Mutating a minibinder against bacterial D-amino acid aminotransferase

Target sequence: MYAMQYEITLPADYDMQVIRRRVAAKAPALDNLPGLGLKAYLIRERGVDGSPVNQYAPFYLWASIEGMGGFLWGGDGFGGVVGSFGRPPVRHWTGVACLAGPDRGGAPSHATRHTEPLPADADPANLVAEAVMELRGHARRPGIHTAALAVDPWSWELVRFTLWTDPAPAENAPLYQVLHLSTPQLRDITRAA

Starting binder: MKTEEERFEENFSLYIKSQYPDLDIDDDDDRIIYEKAREYYRQFFKRYFARRNGGDDDDDFIF

Predicted complex (target, then binder):
């Protein structure tokens, strides 16, 4: 599976209710996007949960490369983003693991994304294996819907992405509100913690 | 009353800190990232004001 995210940072005086209304109206039409494991429709709202920005930053786990390519340049959605906002940088990570938490049956309200560099002086295989063991322990926590781990080997950046039905305590990572969750192929990419 | 350029600089500062919190402008590779980000955000900001002047209810960008 493949993790992907782009971030649209809106002006500081932007009314984020505009984004909420648009997601409510449009997101159900995307619930069947081909090759999509999940799409979390995430926002940050200036002055909420310590956020300095107004941002729309959907996070994707793709079940296939063809699904991601179809979305980005195959006419299956990203063209609308480009037309409205220009072409933002798109972050992507090679998927390592995606685990179901105890609250997989619930509706997540928040997400966290933690990123860190993999140390250059250590074997990636050992670092990733350790990260998978940590992810398994993490994913068993109450309040977790989904926990995913991925690595971008261009920058050697590791990402941990968690969907929460119960907000986590404050951490040193951004906290997102989840406006909607599309999960057409989540079962195809997920394992039990 | 803030000029459009002043509004751009304020919002770009928020964007760059959020998108690239560890960016070091004195590093040559990070300077390239900074200049690309600035050009991207300039085009975003122009589009945003063009849409605002034409209406606030555009639903086409929600992918």
């Amino acid at each position: 599976m493949y993790a992907m995210q782009y971030e649209i940072t809106l002006p500081a005086d932007y009314d984020m209710q505009v984004i909420r209304r648009r997601v409510a109206a449009k997101a159900p039409a995307l619930d069947n996007l081909p090759g999509l494991g999940l799409k979390a429709y995430l926002i940050r709202e200036r002055g909420v949960d310590g956020s300095p920005v107004n941002q729309y930053a959907p996070f994707y786990l793709w079940a296939s490369i063809e699904g991601m390519g179809g979305f980005l340049w195959g006419g299956d959605g990203f063209g609308g983003v480009v037309g409205s906002f220009g072409r933002p940088p798109v972050r992507h990570w090679t998927g390592v693991a995606c685990l179901a938490g105890p609250d997989r049956g619930g509706a997540p309200s928040h997400a966290t994304r933690h990123t860190e560099p993999l140390p250059a002086d250590a074997d990636p295989a050992n670092l990733v294996a350790e990260a998978v063991m940590e992810l398994r322990g993490h994913a068993r926590r109450p309040g977790i819907h989904t926990a995913a781990l991925a690595v971008d080997p261009w920058s050697w950046e590791l990402v941990r992405f968690t969907l929460w039905t119960d907000p986590a305590p404050a951490e040193n990572a951004p906290l997102y509100q989840v406006l909607h969750l599309s999960t057409p192929q989540l079962r195809d990419i997920t394992r039990a913690a | 009353m803030k000029t459009e350029e002043e509004r751009f600089e304020e919002n770009f500062s928020l964007y760059i800190k959020s998108q690239y919190p560890d960016l070091d402008i004195d590093d040559d590779d990070d300077r390239i990232i900074y200049e690309k980000a600035r050009e991207y955000y300039r085009q975003f900001f122009k589009r945003y004001f063009a849409r605002r002047n034409g209406g606030d209810d555009d639903d086409d960008f929600i992918f």

The site includes the target's stretch from Glu7 to Tyr14, a hydrophobic patch around Phe85, and basic residues including Arg22 and Arg44. The 63-residue binder meets it with two helices and a C-terminal loop that reaches toward target Leu30. Structures and effects on binding are all computed, not measured. Each trial mutates the baseline, meaning the best design so far.

1. Phenylalanine 45 to methionine and aspartate 59 to phenylalanine on the binder: predicted binding is up against the starting design. In the second helix, Met45 packs against target Pro11, which Phe45 only grazed. In the loop, Phe59 trades the aspartate's contact with target Lys26 for packing on target Phe85 and a backbone hydrogen bond to target Arg22. Added nonpolar contact may outweigh losses elsewhere, including binder Gln19's hydrogen bond to target Glu7, though neither mutation can be credited alone. Both carry forward.

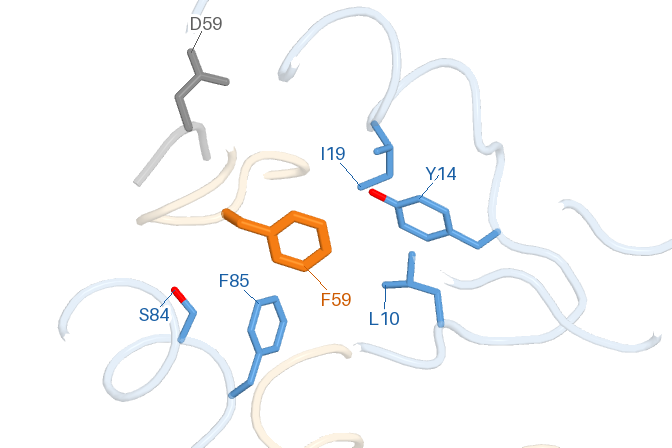
Aspartate 59 to phenylalanine, with the old binder laid onto the new pose: old side chain gray, new one orange, and target residues, including Tyr14 and Phe85, blue. Here and below, any dashes link polar atoms that lie close in one sampled model; the text goes by what most predictions agree on, which may be fewer bonds.

2. The glutamine 19 to methionine variant's predicted affinity rises above the baseline. This first-helix position keeps its backbone hydrogen bond to target Arg91 and now packs against target Glu7. The glutamine had already lost its bond to Glu7, so a flexible nonpolar chain plausibly uses the space better. Met19 joins the baseline.

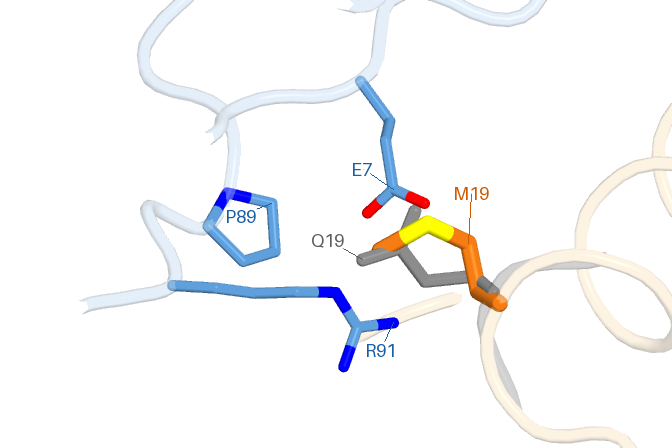
Glutamine 19 to methionine beside target Glu7, Pro89 and Arg91.

3. The complex with the binder bearing asparagine 11 to aspartate is predicted to be looser than the baseline. Both residues, in the first helix, touch target Pro11 and hydrogen-bond to the backbone of target Ala12, and binder Arg7 gains a salt bridge to target Asp13. These contacts do not explain the decline. Asn11 stays.

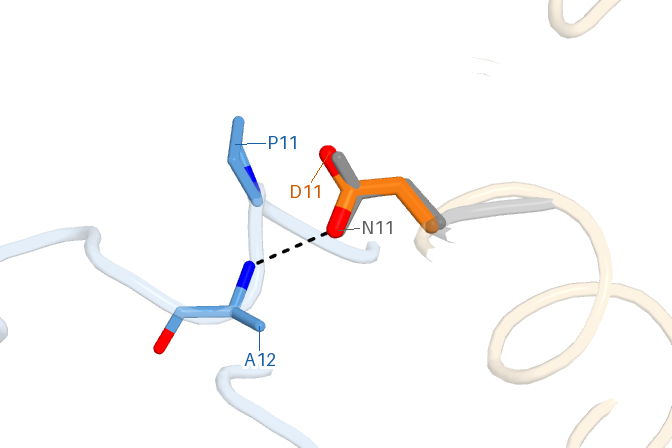
Asparagine 11 to aspartate beside target Pro11 and Ala12.

4. Tyrosine 20 to tryptophan and phenylalanine 44 to glutamine: computed binding is down from the baseline. Loop position 20 only brushes target Pro89 either way. In the second helix, Phe44 lay against target Ile8, Thr9, Leu10 and Phe85, whereas Gln44 keeps only the Phe85 packing and hydrogen-bonds to the Thr9 backbone. The polar bond probably fails to repay the lost hydrophobic contact. Neither mutation is kept.

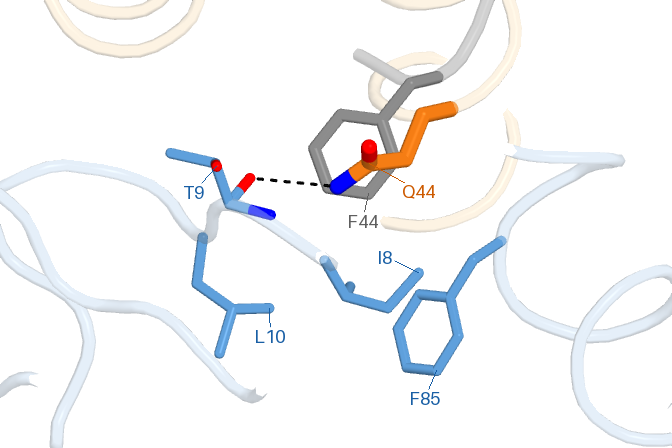
Phenylalanine 44 to glutamine among target Ile8, Thr9, Leu10 and Phe85.

5. The methionine 19 to tryptophan variant's affinity is expected to sink below the baseline. Trp19 retains methionine's contacts with target Glu7 and Arg91 and spreads onto target Gln5, Tyr6 and Arg113. The wider footprint does not account for the result, though a bulky, rigid ring may sit poorly among these largely polar groups. Met19 stays.

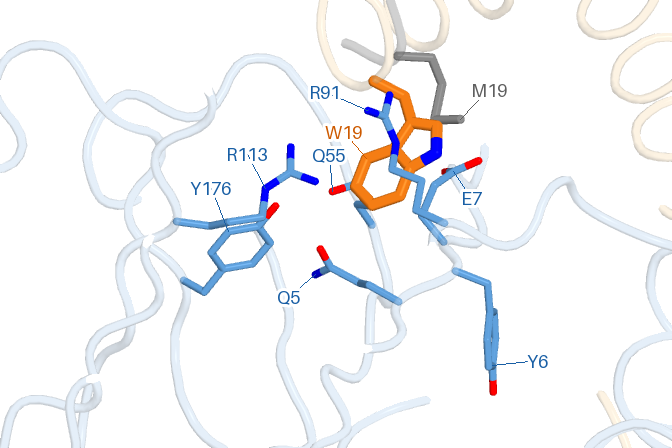
Methionine 19 to tryptophan with target Gln5, Tyr6, Glu7, Arg91 and Arg113.

6. With phenylalanine 61 to isoleucine and phenylalanine 63 to tyrosine, the modelled complex is about as tight as the baseline. In the loop, Ile61 still meets target Ile19, Tyr56 and Phe85 but loses Val81. Tyr63 keeps target Leu30, adds Phe71, Gly77 and Gly80, and makes backbone hydrogen bonds to target Lys39 and Tyr60. The changes may cancel, or each may matter little. The baseline stands.

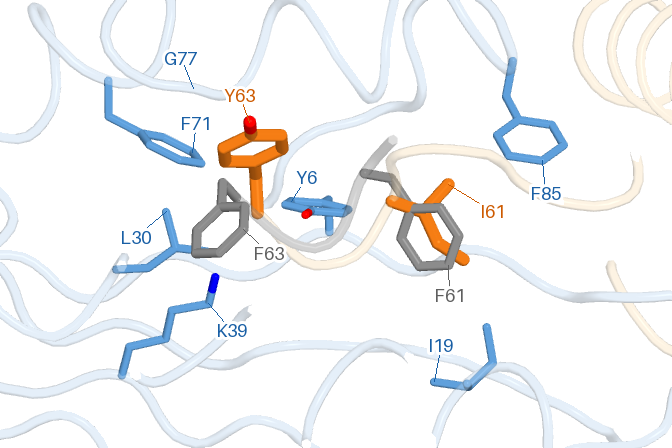
Phenylalanine 61 to isoleucine and phenylalanine 63 to tyrosine near target Ile19, Leu30, Phe71 and Phe85.

7. Tyrosine 40 to arginine and phenylalanine 59 to leucine: predicted binding is sharply down. Tyr40, in the second helix, rested on target Arg87 and Pro88, while Arg40 touches target Pro89 instead. Leu59 gives up packing on target Tyr14 and Phe85 and the backbone bond to target Arg22, and binder Phe63 leaves target Leu30. Losing either ring could be costly, as could placing a positive charge near target Arg87. Both mutations are dropped.

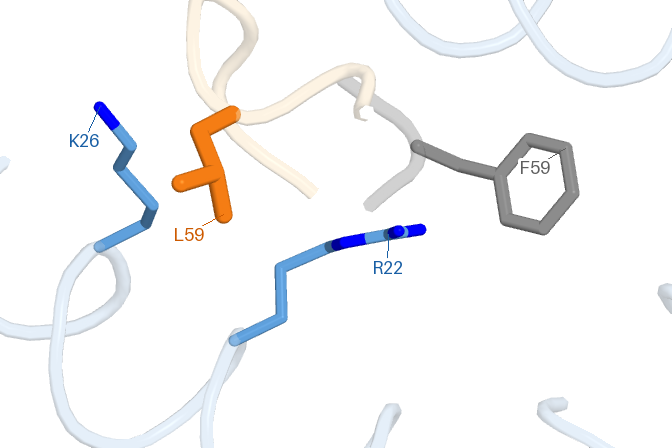
Phenylalanine 59 to leucine near target Arg22 and Lys26, with the old binder laid onto the new pose.

8. With arginine 51 to glutamine and phenylalanine 63 to methionine, computed affinity stays level with the baseline. The hydrogen bond from position 51, in the second helix, shifts from the backbone of target Gly83 to that of Ser84. Met63 meets target Leu30 as phenylalanine did. Each replacement seems to do its predecessor's job, and neither is carried forward.

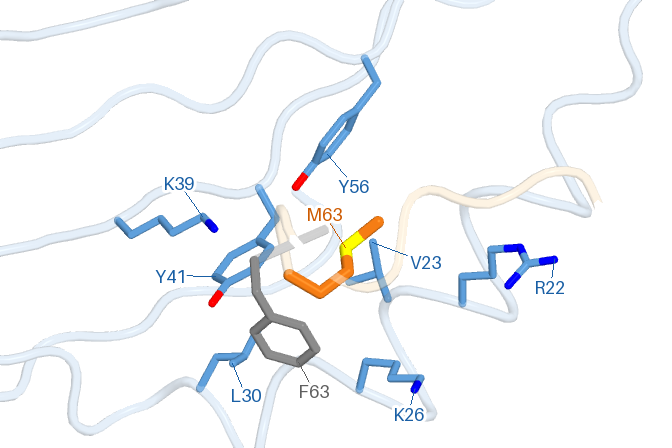
Phenylalanine 63 to methionine near target Lys26, Leu30 and Lys39.

9. The complex bearing phenylalanine 44 to tyrosine and isoleucine 62 to leucine on the binder is predicted to be looser than the baseline. Like glutamine before it, Tyr44 bonds to the target's Thr9 backbone and keeps Phe85 but stops packing on Ile8, Thr9 and Leu10. In the loop, Leu62 holds target Tyr56 but loses Arg22 and Val23. A polar group at binder position 44 again looks unfavorable, although Leu62 may share the blame. Neither is kept.

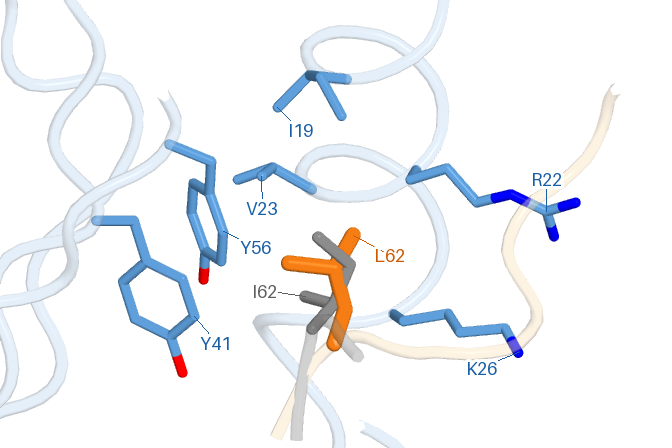
Isoleucine 62 to leucine near target Arg22, Val23 and Tyr56.

10. Phenylalanine 63 to isoleucine: predicted binding is flat against the baseline. The terminal residue leaves target Leu30 for Phe71 and Gly77 and forms backbone hydrogen bonds to target Tyr6, Lys39 and Tyr60. Binder Phe44 meanwhile loses target Leu10. The tail appears to have alternative placements of similar worth. The baseline is unchanged.

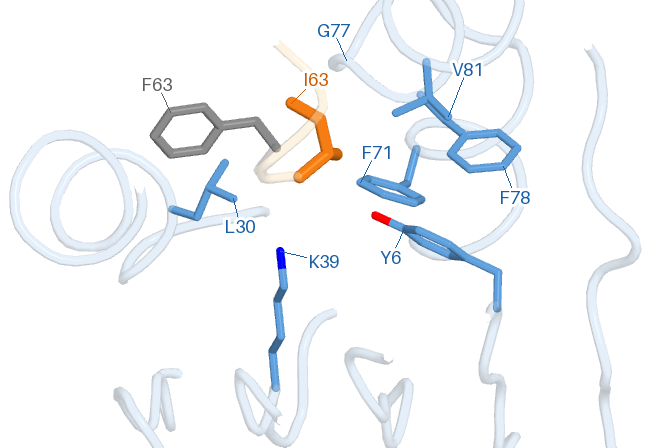
Phenylalanine 63 to isoleucine with target Tyr6, Leu30, Lys39, Phe71 and Gly77.

11. With tyrosine 15 to tryptophan and phenylalanine 44 to threonine, predicted affinity falls far below the baseline. Tyr15, in the first helix, lay on target Thr9, and Phe44 spanned target Ile8 through Leu10 and Phe85. The variant cannot be placed reliably, so its contacts are unknown. Threonine may be too small and polar for the patch, and tryptophan may crowd its neighbors. Both are discarded.

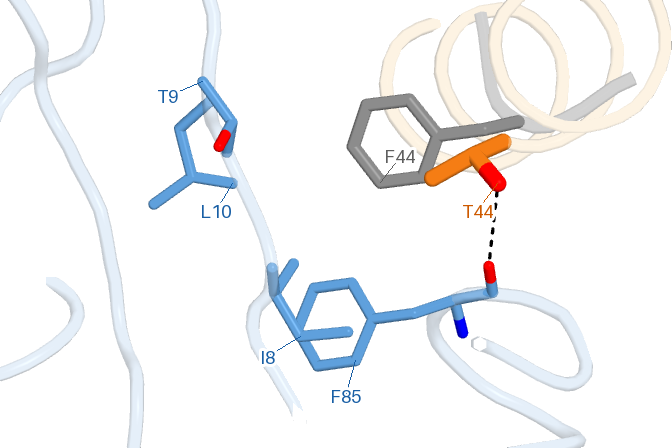
Phenylalanine 44 to threonine, with target Ile8, Thr9, Leu10 and Phe85.

12. With tyrosine 15 to glutamate and tyrosine 48 to arginine, the complex is expected to be much looser than the baseline. Tyr15 covered target Thr9, and Tyr48, in the second helix, covered target Pro11 and Tyr14. No trustworthy arrangement emerges for the variant. Charged chains are plausibly poor substitutes for these packed rings, but their effects cannot be separated. Both tyrosines stay.

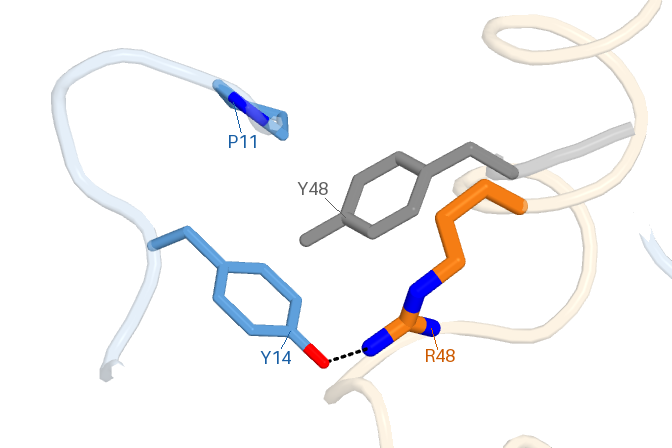
Tyrosine 48 to arginine, with target Pro11 and Tyr14.

13. Phenylalanine 63 to tyrosine, now alone: computed binding is about unchanged. Tyr63 exchanges target Leu30 for Phe71, Gly77, Gly80 and Val81, with backbone hydrogen bonds to target Tyr6, Lys39 and Tyr60, while binder Phe59 loses target Tyr14. Read beside trial 6, this suggests that isoleucine at binder position 61 is also roughly neutral. The baseline stands.

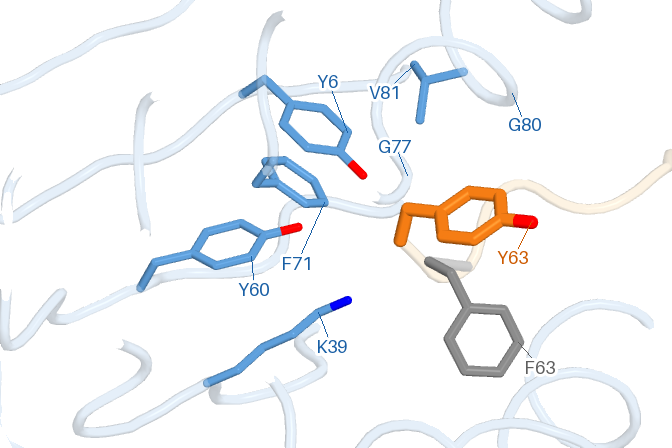
Phenylalanine 63 to tyrosine among target Lys39, Tyr60, Phe71, Gly77 and Val81.

14. With asparagine 11 to tyrosine and tyrosine 41 to tryptophan, modelled affinity drops far below the baseline. Asn11 and the second helix's Tyr41 hydrogen-bonded to the target backbone at Ala12 and Thr9, respectively. The new pose is too uncertain to read. Larger rings may break these closely fitted bonds, though either mutation could be responsible. Neither is kept.

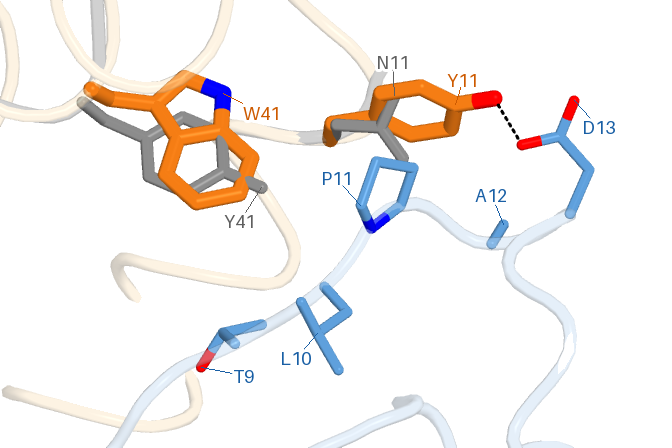
Asparagine 11 to tyrosine and tyrosine 41 to tryptophan, with target Thr9 through Asp13.

15. The complex with the binder bearing phenylalanine 63 to leucine is predicted to be about as tight as the baseline. Leu63 preserves the contact with target Leu30 and adds Lys26, so an aromatic ring seems unnecessary here. The mutation is not adopted.

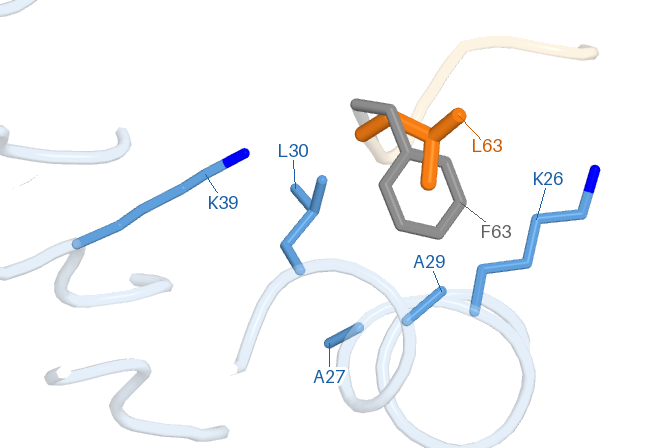
Phenylalanine 63 to leucine beside target Lys26, Leu30 and Lys39.

16. Serine 18 to aspartate and phenylalanine 63 to isoleucine: predicted binding is up against the baseline. In the first helix, Ser18 hydrogen-bonded to target Arg44 and Gln55. Asp18 keeps the Gln55 bond, forms a salt bridge with Arg44 and touches target Val53, while binder Met19 loses its backbone bond to target Arg91. Ile63 stays on target Leu30 and adds a backbone bond to target Lys39. Since Ile63 alone was neutral in trial 10, the new charge pair probably supplies the gain. Both carry forward.

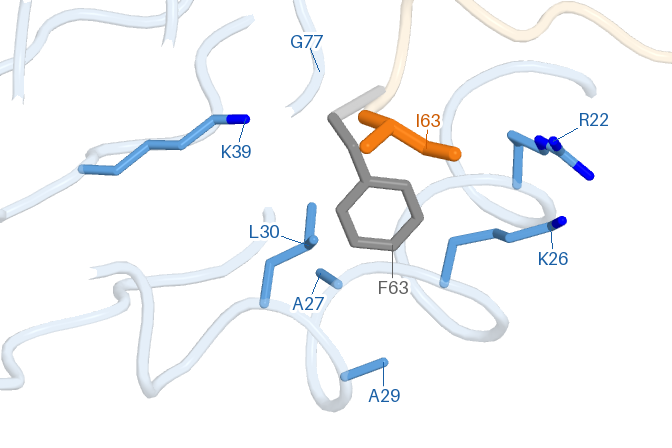
Phenylalanine 63 to isoleucine near target Lys26, Leu30 and Lys39.

The best design overall comes from trial 16: MKTEEERFEENFSLYIKDMYPDLDIDDDDDRIIYEKAREYYRQFMKRYFARRNGGDDDFDFII

It carries Asp18, Met19, Met45, Phe59 and Ile63. Its interface is modelled with confidence, and its predicted binding is far better than the starting design's.

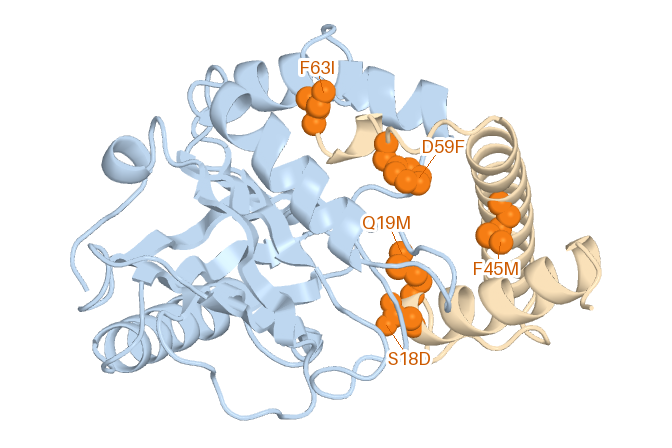
The whole final complex, target pale blue and binder pale orange, with side chains that differ from the start as orange spheres.

The predictions favor a binder that covers the target's Ile8 to Tyr14 stretch and Phe85 with nonpolar surface: phenylalanine at binder positions 44 and 59, methionine at 45 and tyrosine at 15 and 48, flanked by Tyr40 on target Arg87 and Pro88. Binder Asn11 and Tyr41 supply hydrogen bonds to the target backbone. Most of this evidence comes from paired mutations, so individual contributions remain inferred. In the first helix, the predictions favor aspartate at 18, facing target Arg44, and flexible methionine at 19. The tail is more forgiving, accepting isoleucine at 61 and various hydrophobic or aromatic residues at 63.

The predictions disfavor polar groups at binder position 44, aspartate at 11 and tryptophan at 19. The largest predicted losses accompany paired replacements at 40 and 59, 15 and 44, 15 and 48, or 11 and 41. Extra contacts alone do not assure a predicted gain.